# Side-chain replacements in a minibinder against a DUF4279 protein

The target was a DUF4279 domain-containing protein from Paenibacillaceae.

Target sequence: MIEFDIYGDDFNPQIITDQLNIQPHTSWRKGDSVEGKPIVRKKSCWSFSTGYQESLDINDQLSEIIERFQGESEKLIELKKAHNLEILVSIVINIEENQKPAMNFNKEAISFIHQIGAEVDIDLYIYS

Starting minibinder sequence: GPLIRKEELAEGDVRTEMNIENPSDEVLEILKNLDEDPEDIAKRLAKAVSNEAIKKTIEDIIEDIENYGPQAYIEAERVGDDVILTIDLYQ

Predicted complex (target, then binder):
Amino acid sequence: MIEFDIYGDDFNPQIITDQLNIQPHTSWRKGDSVEGKPIVRKKSCWSFSTGYQESLDINDQLSEIIERFQGESEKLIELKKAHNLEILVSIVINIEENQKPAMNFNKEAISFIHQIGAEVDIDLYIYS
Amino acid sequence: GPLIRKEELAEGDVRTEMNIENPSDEVLEILKNLDEDPEDIAKRLAKAVSNEAIKKTIEDIIEDIENYGPQAYIEAERVGDDVILTIDLYQ
């Protein structure tokens, strides 16, 4: 699963939706409650997710992110500056039966991530 | 199934589910009151649990709380002779 996360202290996530014309998979604002938990969000977040997919290469889902967001790179840079936001590409990998995917980043991916000032996070969960 | 399972619930929110097989009386006593501070409960569980993989998993969760400050929520369910321990971390 790959997530494209835009987060900051206190901003209205609808601003991201409106500027990019892209619906998030989830969003919240600072002060929102987590349903059924005594937890209040400490930061605002706007997130787009590929969902969990069976894949042998992270680039299958990373290309989906690039196709969706690359055309919006100037808007992403402007939003990041205007609202003091951070952008995270989160890669969540569940490895079952010793089946690991290819985890290389191609030049297009590196160029896009760098251009928008994003960071990458990789969470590996190994089951066996 | 695996003794330890992790799942991302939402962006940066992680559920860790642990199967504590044949829990000790000490573990069961700790689990009687989950309304206390989750970090303190996790520290007591890490000391009481005998399975080294589960102990290390709880220790890693404690380190994440201390270093990054996510909010924790702990649940436990008796399933046959075992306990399913769930620790959620929220951003």
């Amino acid at each position: 699963m790959i997530e494209f996360d835009i987060y900051g202290d206190d901003f209205n996530p609808q601003i991201i939706t409106d500027q990019l014309n892209i619906q998030p998979h989830t969003s919240w604002r600072k002060g929102d409650s987590v349903e059924g938990k005594p937890i209040v969000r400490k930061k605002s977040c706007w997130s787009f997710s590929t969902g969990y997919q069976e894949s042998l290469d992270i680039n299958d889902q990373l290309s989906e992110i690039i196709e969706r967001f690359q055309g919006e790179s100037e808007k992403l840079i402007e939003l990041k500056k205007a609202h003091n936001l951070e952008i995270l590409v989160s890669i969540v990998i569940n490895i079952e039966e010793n089946q690991k995917p290819a985890m290389n980043f191609n030049k297009e991916a590196i160029s896009f991530i760098h251009q928008i000032g994003a960071e990458v996070d990789i969470d590996l969960y190994i089951y066996s | 199934g695996p003794l330890i399972r992790k799942e991302e619930l939402a962006e940066g929110d992680v559920r860790t589910e642990m199967n504590i097989e044949n829990p000790s009386d000490e573990v069961l006593e700790i689990l009687k009151n989950l309304d206390e501070d989750p970090e303190d409960i996790a520290k007591r569980l890490a000391k009481a649990v005998s399975n080294e993989a589960i102990k290390k998993t709880i220790e890693d969760i404690i380190e994440d709380i201390e270093n990054y400050g996510p909010q924790a929520y702990i649940e436990a369910e008796r399933v046959g002779d075992d306990v399913i321990l769930t620790i959620d971390l929220y951003q």

Every structure and binding outcome here was predicted from modelled interfaces, and none was measured.

1. The first variant combined E8H, A10G and Y73W. On the binder's first strand, E8 sat near the like charges of target E3 and D123, and A10 rested against target W28. On the third strand, Y73 lay against target K37 and P38. Predicted affinity improved over the starting design, so this variant became the reference, the best design so far and the base for further replacements. H8 settled against target V92 and Y125, G10 only grazed target E3, and W73 kept the tyrosine's partners while adding target I39. Binder E11 gained backbone hydrogen bonds to target E3 and Y7, although binder E75 lost its salt bridge to target K37. Less charge repulsion and a broader aromatic ring may both have helped, but no single replacement could take the credit.

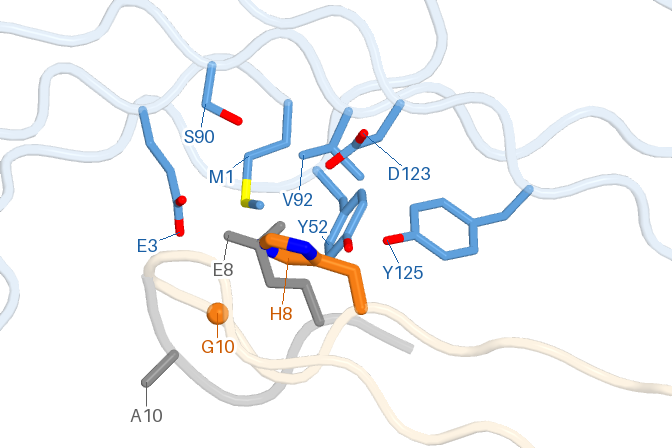
E8H and A10G near target E3, V92, D123 and Y125, with old side chains in gray, new ones in orange and target residues in blue. Here and below, any dashes link polar atoms that lie close in one sampled model; a bond that most other predictions lack is treated as absent in the text.

2. Next came E7G, D88E and Y90I. Binder E7 brushed target Y125 and Y127. On the fourth strand, D88 skimmed target K37, while Y90 lay against target V34, K37 and I39 and hydrogen-bonded to that lysine. With these replacements, modelled binding dropped. E88 formed a salt bridge with target K37, I90 kept the packing without the hydrogen bond, and G7 made only faint contact with target Y52. Binder H8 also came away from target Y125. The new salt bridge apparently could not make up for the other changes.

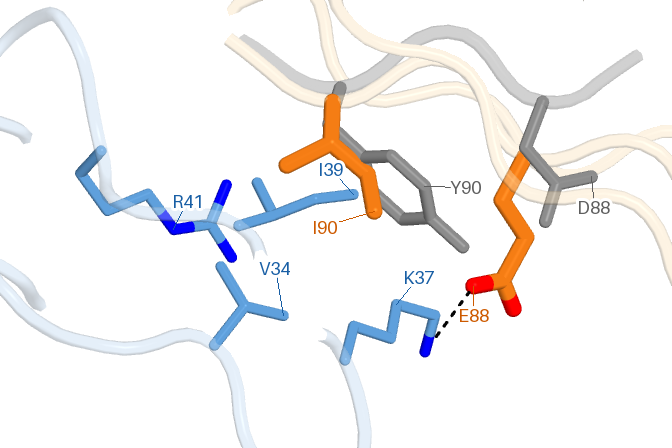
Y90I and D88E beside target V34, K37, I39 and R41.

3. This variant carried E7D, H8L and V14I. Binder H8 had packed against target V92 and Y125, whereas E7 and the second-strand V14 only grazed target Y125, with E7 also near Y127. Once the replacements were made, the predicted interaction weakened. The binder shifted on the target, placing L8 against target M1, E3, S90 and V92, while D7 and I14 remained marginal. Binder R5 lost its packing with target Y127, and binder K6 lost its backbone hydrogen bond there. Leucine may have suited this partly acidic site poorly, though its effect was not isolated.

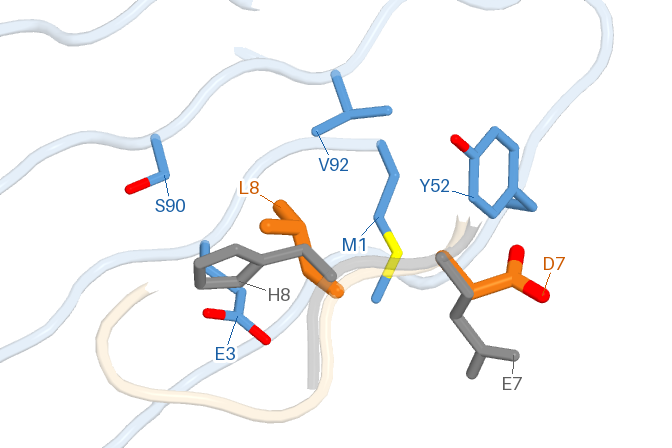
H8L and E7D near target M1, E3, Y52, S90 and V92, with the old binder laid onto the new pose.

4. R15A shortened a second-strand arginine that sat close to another positive charge, target K37. The prediction placed this variant below the reference. A15 made no lasting contact with the target, binder W73 lost touch with target I39, and binder E11 lost its backbone hydrogen bond to target Y7. The arginine may have helped position its neighbours, which would explain why removing an apparent repulsion did not pay.

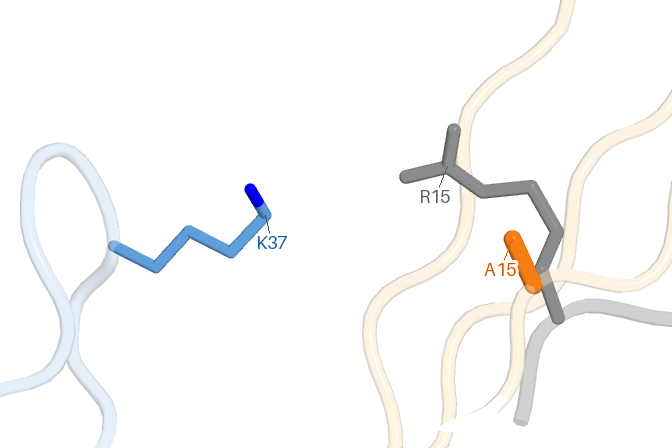
R15A beside target K37.

5. V14N put a polar amide in place of a second-strand valine that had only glancing contact with target Y125. The direction of predicted binding was downward. N14 was just as peripheral, while binder E11 lost its packing against target S47 and binder Q91 its hydrogen bond to target K43. Valine generally favors strands more than asparagine does, so the cost may have arisen within the binder's own fold.

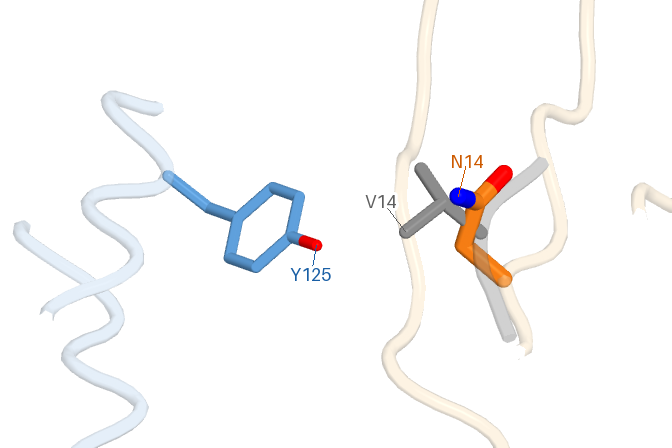
V14N beside target Y125.

6. Q71W replaced a third-strand glutamine that lay against target I39 and K42 and hydrogen-bonded to the backbone of target V40. The variant showed reduced binding in the model. W71 kept all of those contacts, and binder G69 gained a backbone hydrogen bond to target K42, but binder W73 no longer reached target I39. Neighbouring tryptophans may have competed for room over the same target loop.

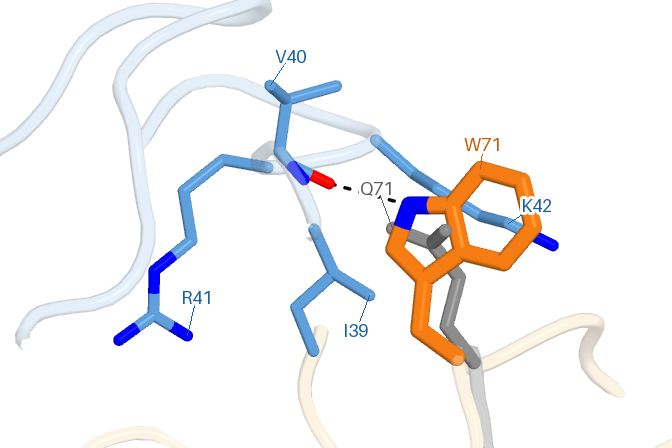
Q71W with target I39, V40, R41 and K42.

7. W73M exchanged the binder ring covering target K37, P38 and I39 for a flexible hydrophobic chain. Predicted affinity diminished relative to the reference. M73 touched the same residues, so its contacts alone did not explain the result. A broad, rigid ring plausibly covered this loop better and gave up less freedom on binding.

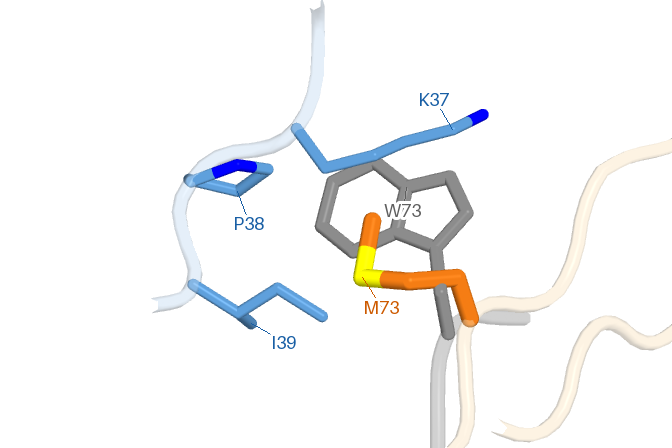
W73M with target K37, P38 and I39.

8. W73D placed a short acidic side chain at the same position, where tryptophan had met target K37, P38 and I39. Binding fell, according to the model. The binder could not be placed reliably, leaving no new contacts to interpret. Together with the methionine result, this suggested that the site called for a wide nonpolar surface, and that a charge opposite to target K37 was no substitute.

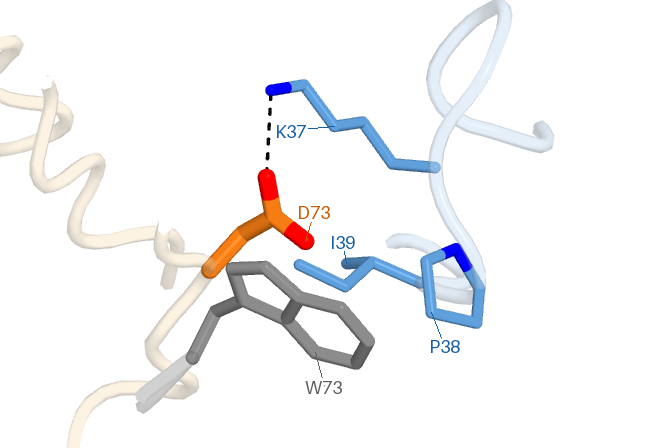
The site of W73D, with target K37, P38 and I39.

9. R5V changed a first-strand arginine that leaned on target Y127. With valine in place, the modelled interaction was undermined. V5 hardly reached that tyrosine. Binder H8 gained a hydrogen bond to target D123 but lost its packing against Y125, and binder E11 lost contacts with target Y7 and T26. Valine was probably too short to lie along the aromatic ring as arginine had.

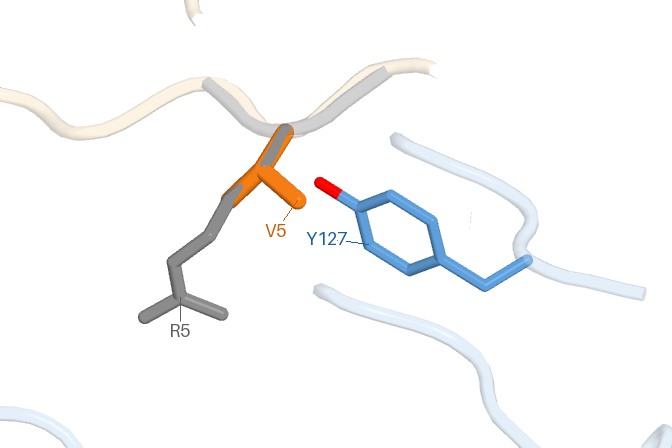
R5V beside target Y127, with the old binder laid onto the new pose.

10. H8N swapped the binder histidine resting against target V92 and Y125 for a smaller polar residue. The prediction put it level with the reference, which kept its histidine. N8 held the same packing partners and added a hydrogen bond to target D123. The position seemed not to need a ring, as a compact side chain able to donate hydrogen bonds served about equally well.

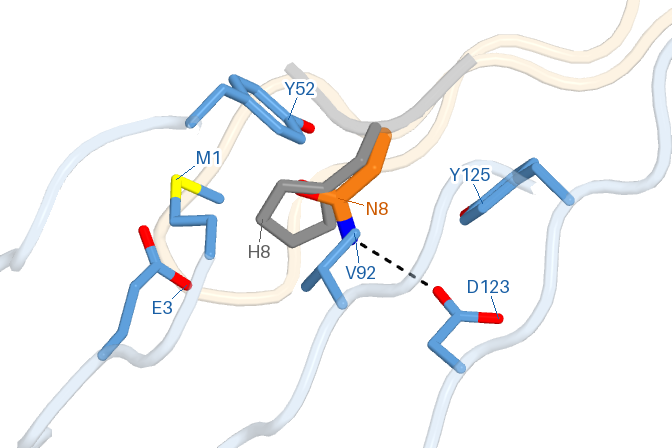
H8N among target M1, E3, Y52, V92, D123 and Y125.

11. H8F, Q71L and Y90L came together. Binder H8 had contacted target V92 and Y125, while binder Q71 and Y90 had packed around target I39 and hydrogen-bonded to target V40 and K37, respectively. Predicted binding went steeply downward. No dependable arrangement of the complex emerged. Each replacement removed a side chain's ability to form hydrogen bonds, which may have mattered, but their separate shares of the loss were unknown.

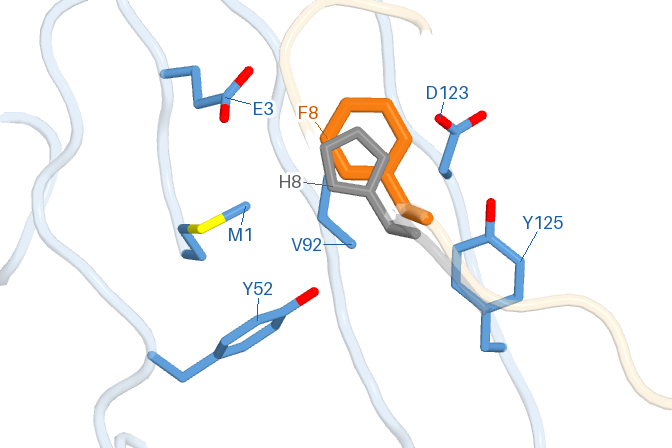
The site of H8F, with target M1, E3, Y52, V92, D123 and Y125.

12. Another combination joined R5F, Q71E and Q91Y. Binder R5 had rested on target Y127, and Q71 on target I39 and K42. The binder's terminal Q91 had made a backbone hydrogen bond to target R41, and had both packed against and hydrogen-bonded to target K43. The variant showed weaker predicted binding. F5 stayed against target Y127, and E71 traded the hydrogen bond to the target V40 backbone for a salt bridge with K42. Y91 merely skimmed target W28, R41 and K43. The glutamines' hydrogen bonds may have been worth more than the added charge pair.

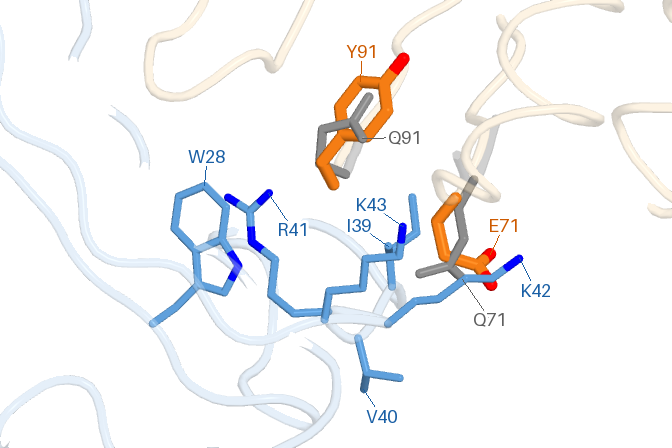
Q71E and Q91Y near target W28, I39, V40, R41, K42 and K43.

13. P2S altered a loop proline near the binder's amino terminus, in light contact with target S128. Predicted affinity was retained, and the reference stayed as it was. S2 had no persistent partner on the target, while binder E11 gained a hydrogen bond to target S47. The proline appeared to contribute little in this setting.

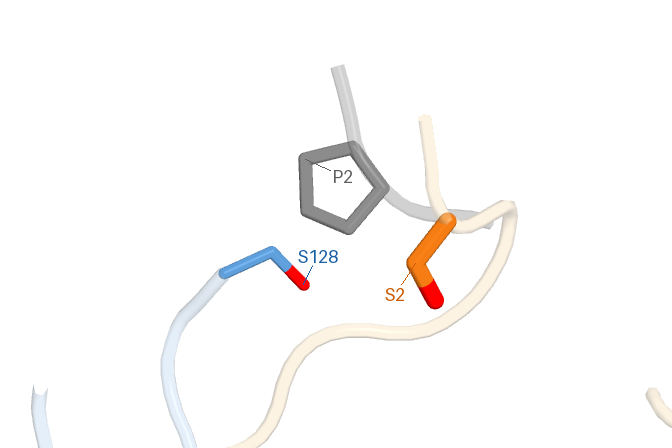
P2S beside target S128.

14. E7V replaced the first-strand glutamate at the fringe of target Y125 and Y127. Modelled binding dropped. V7 only brushed target Y52, and binder Q91 lost its packing and hydrogen bond with target K43. The earlier variants with glycine or aspartate here had also fallen, though both carried other replacements. The sparse local contacts did not explain the preference for glutamate.

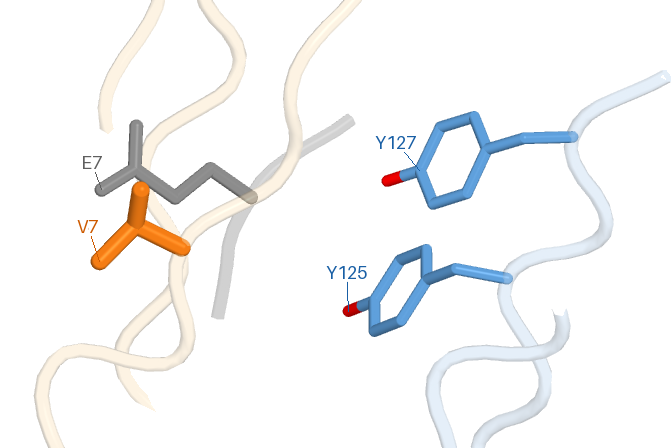
E7V beside target Y125 and Y127.

15. K6S trimmed a first-strand lysine that lay against target Y125 and made a backbone hydrogen bond to target Y127. After the replacement, the predicted interaction was preserved, and lysine remained in the reference. S6 kept both the packing and the hydrogen bond. This position probably worked mainly through its backbone, making side-chain length and charge less important.

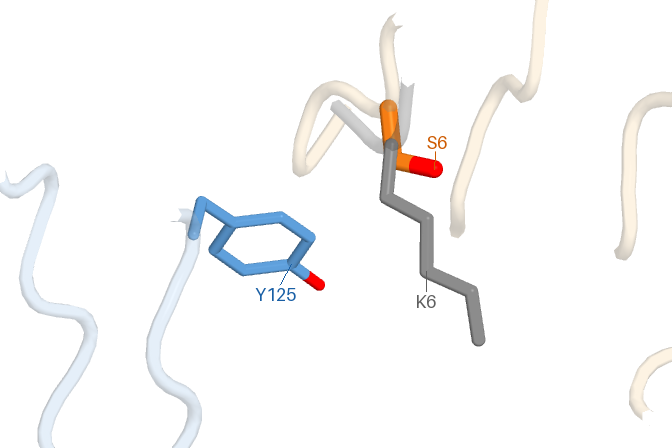
K6S beside target Y125.

16. R5N, Q71F and Q91F were made together. Binder R5 had touched target Y127, Q71 had engaged target I39, V40 and K42, and Q91 had bonded to target R41 and K43. The prediction placed the variant far below the reference. Its position on the target was too uncertain to assign contacts. Phenylalanine could not have supplied the glutamines' side-chain hydrogen bonds, and asparagine may have fallen short of target Y127, but neither explanation could be singled out.

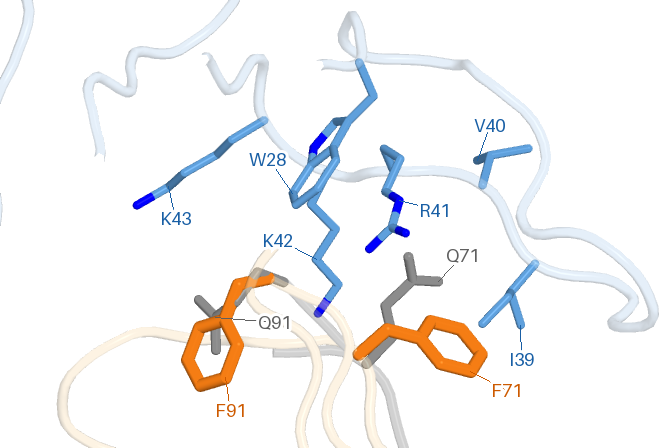
The sites of Q71F and Q91F, with target W28, I39, V40, R41, K42 and K43.

17. E11G removed the side chain from a glutamate in the loop between the binder's first two strands. E11 had packed against target T26, W28, C45 and S47 and made backbone hydrogen bonds to target E3 and Y7, while holding its negative charge close to E3. Predicted binding moved sharply upward, and this variant became the reference. G11 gave up the packing but kept those backbone bonds and added another to target S47. Binder H8 gained packing against target M1 and D123 and a backbone hydrogen bond to Y52, although binder Q91 lost its packing against target K43. Glycine probably relieved the repulsion and let the loop's backbone fit the target more closely.

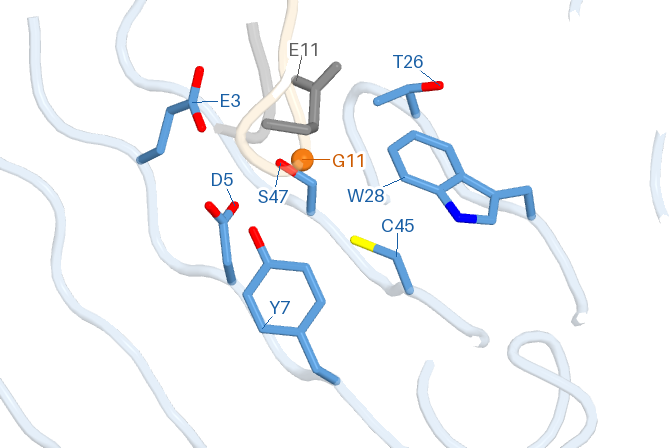
E11G among target E3, D5, Y7, T26, W28, C45 and S47.

18. G10R, made on the reference now carrying G11, put a long positive side chain on a binder glycine whose backbone hydrogen-bonded to target E3. The variant showed reduced binding in the prediction and was not carried forward. R10 lay against target T26 and W28 but approached the like charge of target R41. Its backbone bond to target E3 disappeared, as did the bond from binder G11 to target S47, and binder H8 lost contacts with target D123 and Y125. Bulk, repulsion or both likely disturbed the close backbone fit.

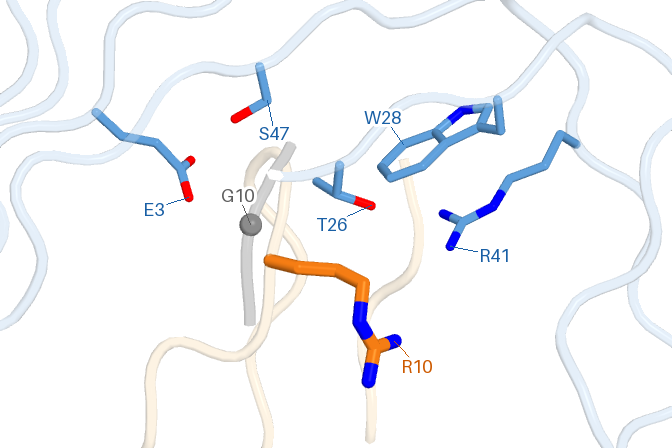
G10R among target E3, T26, W28, R41 and S47.

The best design overall was variant 17, which carried E8H, A10G, E11G and Y73W. Its predicted binding was far better than that of the starting design, and its interface was modelled with confidence.

Final sequence: GPLIRKEHLGGGDVRTEMNIENPSDEVLEILKNLDEDPEDIAKRLAKAVSNEAIKKTIEDIIEDIENYGPQAWIEAERVGDDVILTIDLYQ

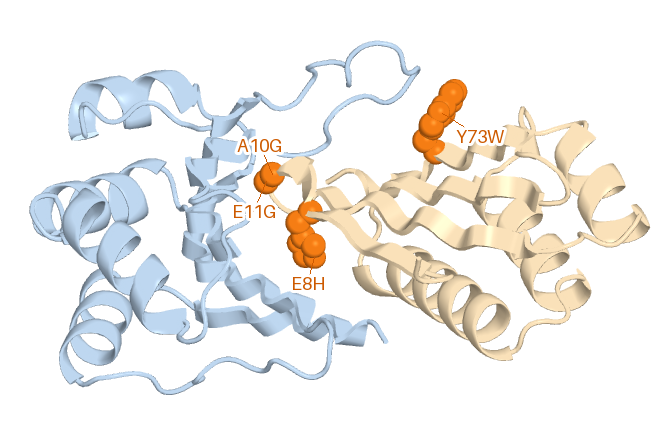
The whole final complex, with the target in pale blue, the binder in pale orange and the side chains that differ from the start as orange spheres.

Against this target, the predictions favored a binder that brought its backbone close to the target's strands. Binder G10, G11 and G12 together made backbone hydrogen bonds to target E3, Y7 and S47, with the clearest evidence for glycine at position 11. Binder position 8 did best with a compact polar residue, histidine or asparagine, beside target V92, D123 and Y125. Position 6 bonded to target Y127 through its backbone and accepted either lysine or serine.

Along the target loop from V34 to K43, the predictions favored aromatic packing supported by hydrogen bonds. On the binder, that meant tryptophan at 73 over target K37, P38 and I39, and glutamine at 71 reaching the backbone of target V40. Binder Y90 and Q91 added hydrogen bonds to target K37 and K43, though neither was replaced on its own.

The predictions argued against acidic side chains near target E3, arginine at binder position 10, tryptophan at 71, and exchanging several polar contacts for hydrophobic ones at once. They also favored keeping binder R5, E7, V14 and R15, even where the contacts looked minor or repulsive. Variants that gained a salt bridge while losing hydrogen bonds fell behind, and the largest predicted gain came from taking a side chain away.